Editing a nanobody against a DUF6455 family protein

The target is a DUF6455 family protein from an unclassified Microvirga: MGSGSPKEPTLRARSWPRSRWVERQASLFGRMMERVGAQPGATARERFEGGFAAACRRCLACPNATDCGRWLEGGGAGEPPSFCANAAFLNRVRASGTA

The starting nanobody, numbered sequentially along its chain: QVQLVETGGGLVQAGGSLRLSCATSGFTSVIILMGWYRQAPGKERELVASIFSRDVKIYADSVKGRFTISRDNAKNTISLEMNSLKPDDTAVYYCNIMEFNRGFSDNWGQGTQVTVSS

Structure prediction before any mutation:
């Protein structure tokens, strides 16, 4: 769990909970998926059983958000960076017929 | 526990439009993934569109350019605007969400039927 991983937000609102940290980590994950060409499964089964939920949780708990941001800003693409806790997941789902 | 109610389905001619809505309740934590899925008879439930966190949208290739997913945080709803409908879009449509400290729930709603006639 990284230093940027907040404790669960205190929520009393009638709307969906929001957290700047969660939104940042989700943005990083989405951008990372795009940069590596990852395509999560096409069926509910593949998404639920293919590790996508676990990958999201790993990214939300990730201590390397600063390094992730730098890699993305530096134009990173293709193979996921070695510091990424989701590197194995991303490599598995980014290969559209070449992995 | 999370409850999901889908509405907005119906019978529509090919080329027509529908807007689906998903009312969500019972969540206790940050919702980090929300999406629309569909299931035709004899097929697996497949992803149609999803939102990760606030604004990262993912669409199935078969619906890109025709469907738009959106959310309304104030009303706790997810919507799916469906344009240029085709008979192949005929299915029961479901929504689902994932909370920060939980996985996806097996607590699917009843869904809403979309039937596209030629």
């Amino acid at each position: 769990m990284g230093s940027g991983s907040p404790k669960e937000p205190t929520l009393r609102a009638r709307s969906w909970p929001r957290s700047r940290w969660v939104e940042r980590q989700a943005s990083l994950f989405g951008r990372m998926m795009e940069r590596v060409g990852a395509q999560p499964g096409a069926t509910a089964r593949e998404r639920f059983e293919g590790g996508f939920a676990a990958a999201c949780r790993r990214c939300l708990a990730c201590p390397n958000a600063t390094d992730c941001g730098r890699w993305l800003e530096g134009g990173g693409a293709g193979e996921p960076p070695s510091f990424c806790a989701n590197a194995a997941f991303l490599n598995r789902v980014r290969a559209s017929g070449t992995a | 526990q999370v409850q999901l109610v889908e509405t907005g389905g119906g019978l529509v001619q090919a080329g027509g439009s529908l807007r689906l809505s998903c009312a969500t309740s019972g969540f206790t934590s940050v919702i980090i993934l929300m999406g629309w899925y569909r299931q035709a008879p004899g097929k697996e439930r497949e992803l149609v569109a999803s939102i990760f966190s606030r604004d990262v949208k993912i669409y199935a290739d078969s619906v890109k350019g025709r469907f738009t997913i959106s959310r309304d945080n104030a009303k706790n709803t997810i919507s799916l605007e469906m344009n240029s409908l085709k008979p192949d879009d005929t299915a029961v449509y479901y929504c689902n969400i994932m909370e920060f400290n939980r996985g996806f729930s097996d607590n699917w709603g009843q869904g809403t039927q979309v039937t596209v006639s030629s």

Nothing here is measured in a lab: every structure and outcome is a computed prediction.

Step 1. The I31N+F52Y+S53R variant is predicted to be a far weaker binder than the starting design, which remains the current lead. In the lead, binder I31 rests against target W16, binder F52 against target A26, F29 and C56, and binder S53 against target A26. The variant cannot be placed reliably, perhaps because more polar side chains suit these nonpolar partners poorly.

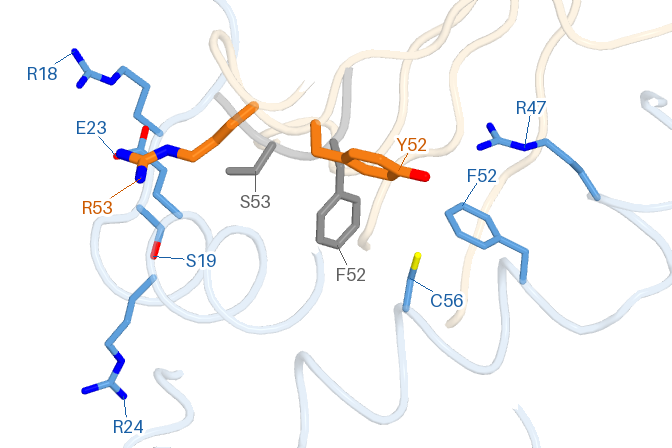
F52Y+S53R overlaid near target E23, F52 and C56, with old side chains gray, new ones orange and target residues blue. Throughout, dashed lines are the polar contacts of just the one model drawn; some don't hold up in repeat predictions, and the text doesn't count them.

Step 2. Following F52L+V56L+N101F, predicted binding is greatly reduced. The edits remove the binder's aromatic ring beside target F29, enlarge the side chain on target G30, and add a ring at a position with no consistent contact. No dependable complex emerges to show which matters.

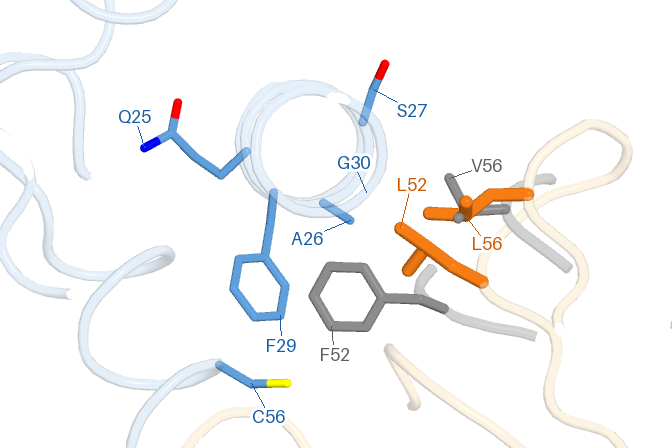
F52L+V56L overlaid near target A26, F29, G30 and C56.

Step 3. Carrying T28Y+F52E+S53L, the binder is expected to be weaker than the current lead. Binder T28 has no lasting contact to lose, whereas F52E brings a charge to a hydrophobic patch. Burying that charge may be costly, though the variant's placement is uncertain.

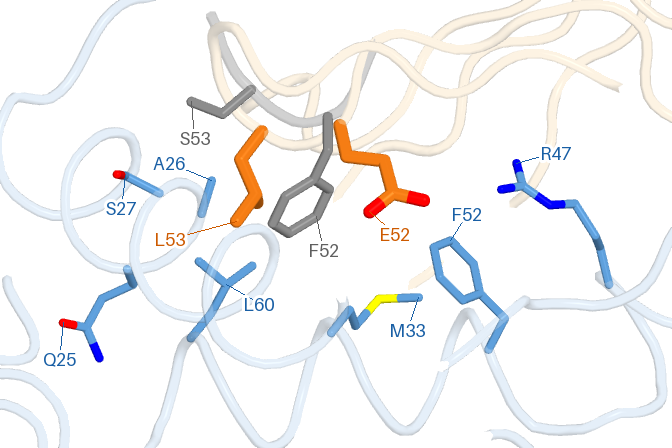
F52E+S53L overlaid near target A26, M33 and F52.

Step 4. For V30I+R102G+F104I, the predicted interface is far better, and this variant becomes the current lead. Binder I30 keeps the contact with target V22 but drops S19. R102G removes a positive charge that only grazed target R57, possibly easing repulsion, and binder I104 lies against target A53 and R57, whereas the phenylalanine met target F48. The binder also shifts: its Y37 replaces its S50 as hydrogen-bond partner to target R47, its I31 gains a backbone hydrogen bond to target R18, and its R45 loses one to target A44. No single edit can take the credit.

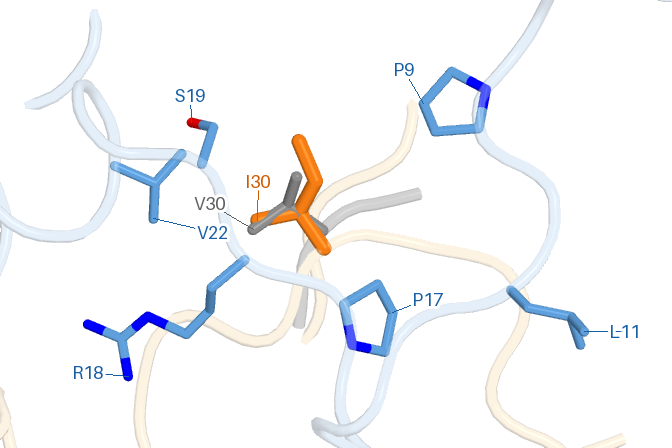
V30I with target P17, R18, S19 and V22.

Step 5. The binder bearing F27M+S53Q+I58N is predicted to engage the target far less tightly than the current lead does. The replaced residues touch target W16, S27 and the G30, M33 and E34 patch, respectively. Losing an aromatic ring and a branched hydrocarbon plausibly weakens packing, but there is no trustworthy new arrangement to inspect.

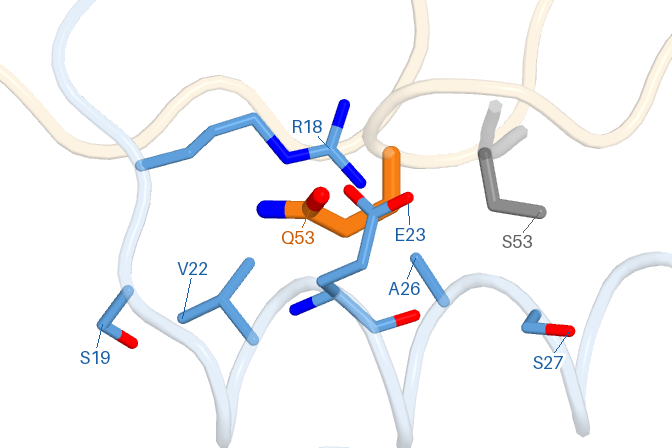
S53Q overlaid near target E23, A26 and S27.

Step 6. The I30L+I32F+I104Q variant is modelled as a far weaker binder than the current lead. Binder I32 only brushes target R18, V22, A26, C56 and L60, yet a phenyl ring may not fit among them. The other edits alter the isoleucines on target V22 and on target A53 and R57. The variant's own contacts are unresolved.

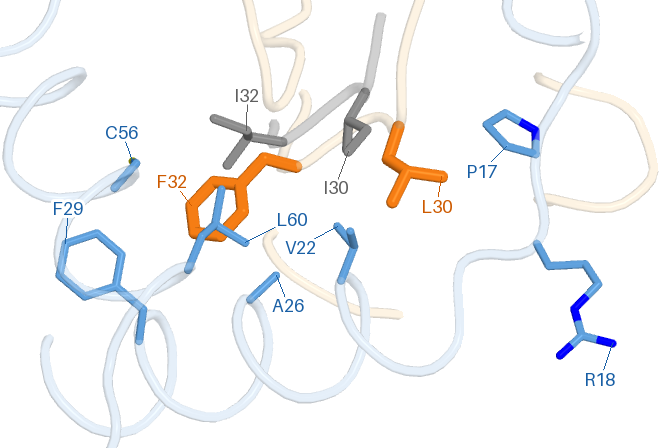
I30L+I32F with target V22, A26, C56 and L60.

Step 7. Following L33Y+F52E+I58M, computed binding falls sharply. In the lead, binder F52 nestles among target F29, G30, M33 and F52. The variant docks differently: its E52 makes a backbone hydrogen bond to target R57, its Y33 meets target A13, W16 and R57, and its M58 scarcely reaches target R14. As in step 3, glutamate may be ill suited to the hydrophobic patch.

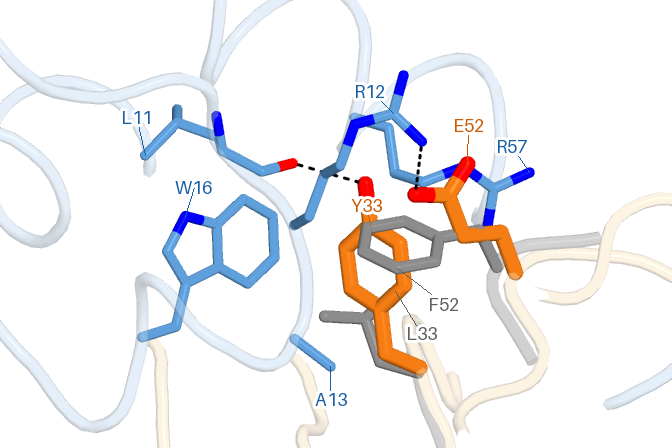
L33Y+F52E overlaid near target A13, W16 and R57.

Step 8. Carrying I30F+S53Y+I104L, the binder is predicted to be weaker than the current lead. All three positions change partners: binder F30 lies on target P40, R45 and F52, binder Y53 on target F52, A53 and C56, and binder L104 on target G30. The new rings find packing, but in a different and less favored orientation.

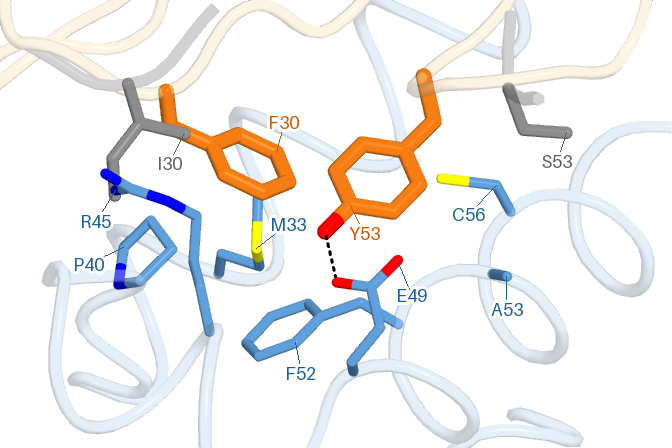
I30F+S53Y overlaid near target P40, R45, F52 and C56.

Step 9. For I30Y+L33S+R54L, the computed interface is far worse than the current lead's. A bulkier residue replaces the isoleucine on target V22, a small polar one replaces the leucine on target F52, and a positive charge disappears beside target E23. Any of these could hurt, and no clear binding mode separates them.

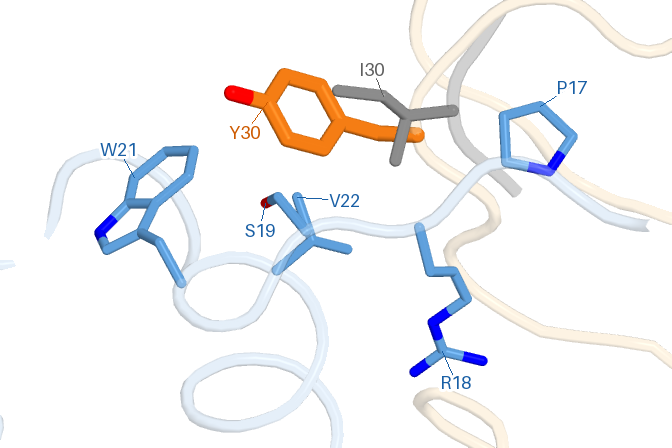
I30Y overlaid near target P17, W21 and V22.

Step 10. The binder bearing S29D+F52Y+D106R is expected to hold the target far less tightly than the current lead does. Binder S29 only skims target P17, but binder D106 forms a salt bridge with target R47. Reversing that charge probably introduces repulsion, while F52Y adds a hydroxyl in nonpolar surroundings. Both readings rest on the lead, since the variant has no settled position.

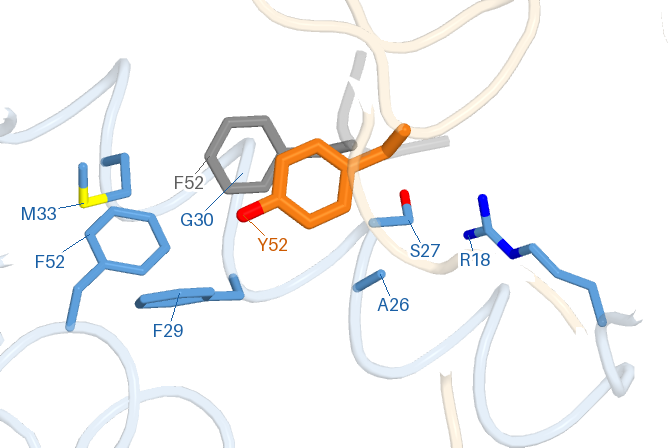
F52Y overlaid near target F29, G30, M33 and F52.

Step 11. The F27I+R54W+I58V variant is predicted to be a much weaker binder than the current lead. In a changed orientation, binder position 27 loses target W16, binder W54 meets target A53 rather than E23, and binder position 58 moves from target G30, M33 and E34 to R18 and V22. The new packing apparently fails to replace the old.

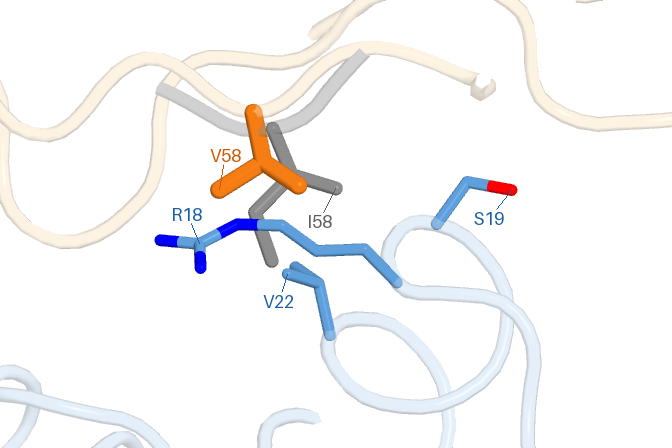
I58V overlaid near target R18, S19 and V22.

Step 12. Following L33K+S53F+I58L, modelled binding drops steeply. Lysine brings a charge where binder L33 touches target F52, close to the positive target R47, and phenylalanine may crowd the spot where binder S53 meets target S27. Without a reliable complex, the subtler I58L cannot be excluded either.

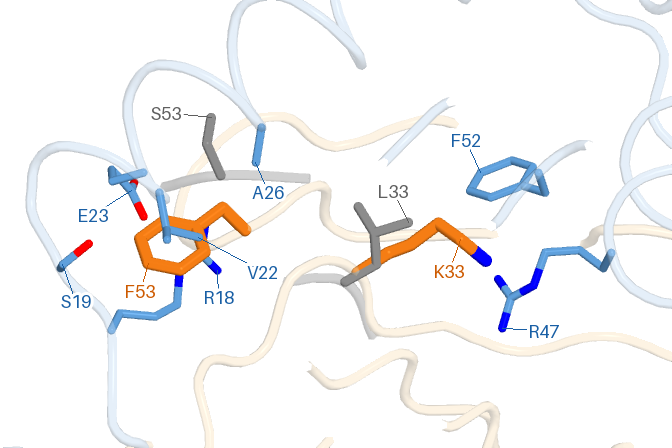
L33K+S53F overlaid near target A26, R47 and F52.

Step 13. Carrying S29L+F52Y+I104M, the binder is expected to be far weaker than the current lead. As in steps 1 and 10, a variant with binder Y52 finds no convincing fit, which suggests that the hydroxyl is unwelcome near target F29 and M33. The accompanying edits, beside target P17 and on target A53 and R57, may also contribute.

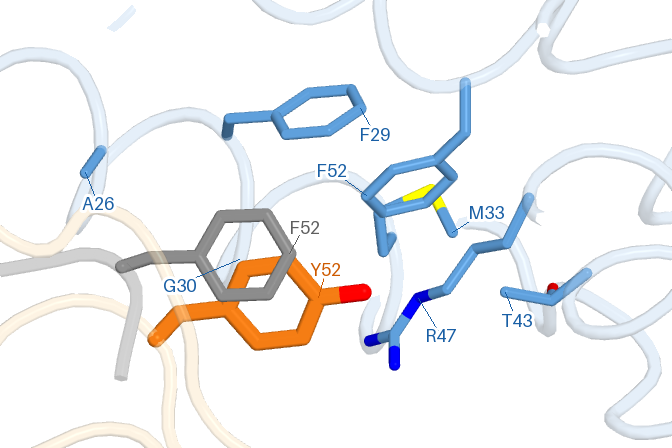
F52Y with target F29, M33, R47 and F52.

Step 14. For F27M+L33Y+D106G, the predicted interface is much worse than the current lead's. Binder M27 and G106 have no stable partners, so the contacts these positions made with target W16 and R47 are gone. The binder reorients, placing its Y33 on target V22, E23 and A26. Losing two anchors at once could explain the move.

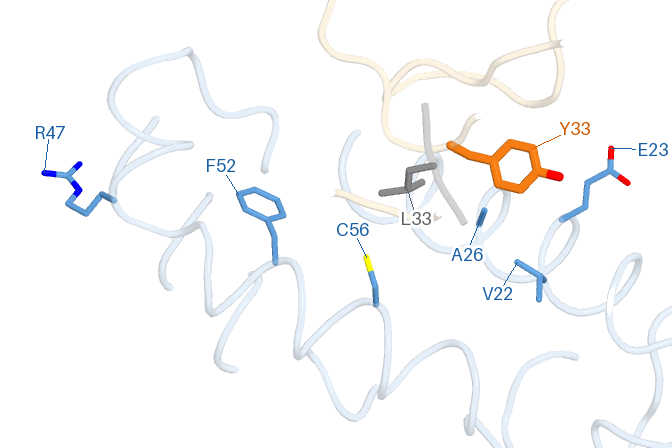
L33Y with target V22, E23, A26 and F52.

Step 15. The binder bearing F52L+I58V+M98G is modelled as engaging far less tightly than the current lead does. Binder M98 spans target R47, F52 and C56, and glycine keeps none of these contacts. Docked another way, binder L52 meets target C56 and L60, and binder V58 meets target V22. Shrinking three hydrophobic side chains probably leaves the original site underfilled.

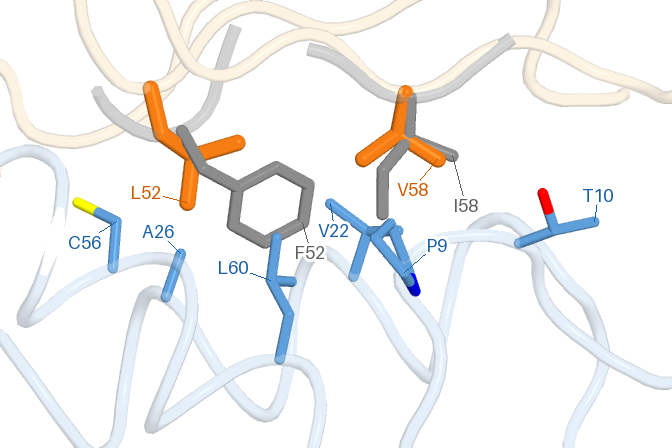
F52L+I58V overlaid near target V22, C56 and L60.

Step 16. The L33Y+F52M+F100Y variant is predicted to be a stronger binder and becomes the current lead. Binder Y33 keeps target F52 and adds P40 and R47. Binder M52 retains target F29, G30 and F52 and the backbone hydrogen bond to target R18, though it loses target M33. Binder Y100 reaches target R57 as well as L60. Among several gains and losses elsewhere, binder R45 recovers its backbone hydrogen bond to target A44. Flexible methionine may make room for binder Y33, whose poor showing in steps 7 and 14 came with different companions, but no edit is tested alone.

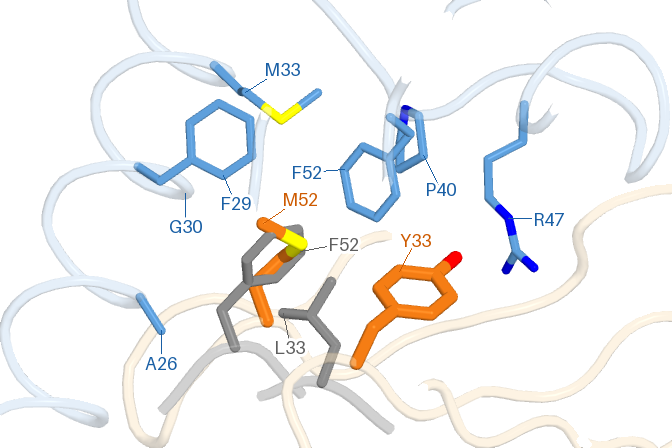
L33Y+F52M with target F29, G30, P40, R47 and F52.

Step 17. Following T28I+D55F+I58S, predicted binding is greatly reduced. In the current lead, binder D55 hydrogen-bonds to target S27 and binder I58 rests on target Q39 and P40. The variant sits differently, with its F55 just grazing target R57, its S58 hydrogen-bonding to the backbone of target R18 and S19, and position 28 still unengaged. Swapping polar and nonpolar character at 55 and 58 likely mismatches both original sites.

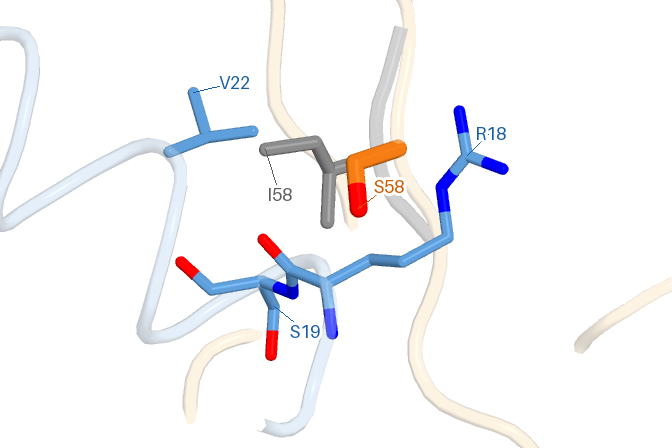
I58S overlaid near target R18, S19 and V22.

The best design overall is the step 16 variant, which carries V30I+L33Y+F52M+F100Y+R102G+F104I and is predicted to bind far better than the start: QVQLVETGGGLVQAGGSLRLSCATSGFTSIIIYMGWYRQAPGKERELVASIMSRDVKIYADSVKGRFTISRDNAKNTISLEMNSLKPDDTAVYYCNIMEYNGGISDNWGQGTQVTVSS

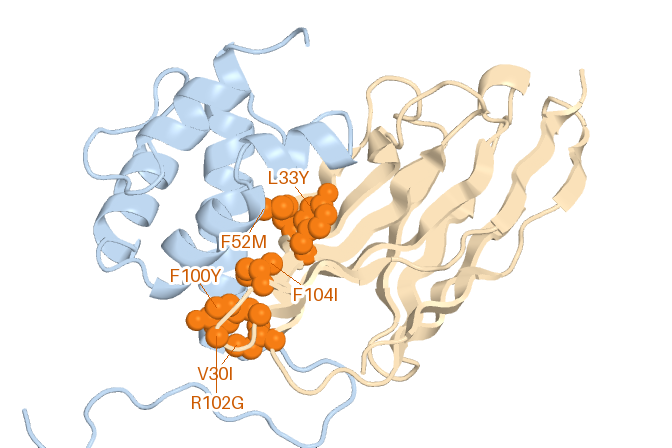
The whole final complex, with the target pale blue, the binder pale orange and side chains that differ from the start as orange spheres.

The predictions favor a binder that covers the target's helical face with well-fitted, mostly hydrophobic side chains. At the center, binder Y33, M52 and M98 surround target F52, pairing an aromatic ring with two flexible nonpolar chains. Binder isoleucines 30, 58 and 104 cover target V22, P40 and A53, respectively, and aromatic binder Y100 lies on target R57 and L60. Binder F27, I31, M34 and I78 supply nonpolar surface for the target loop at W16 and P17.

The favored polar contacts center on target R47, which takes a salt bridge from acidic binder D106 and hydrogen bonds from binder Y37 and N96. Binder D55 hydrogen-bonds to target S27, and binder E44 pairs with target R45.

The predictions disfavor variants with a charge at binder position 33 or 52, tyrosine or leucine at 52, a side chain larger than serine at 53, or a replacement for binder F27, I58, M98 or D106. Because every edit comes with others, these preferences are inferred from combinations, and an edit that appears in a losing set can still belong to a winning one.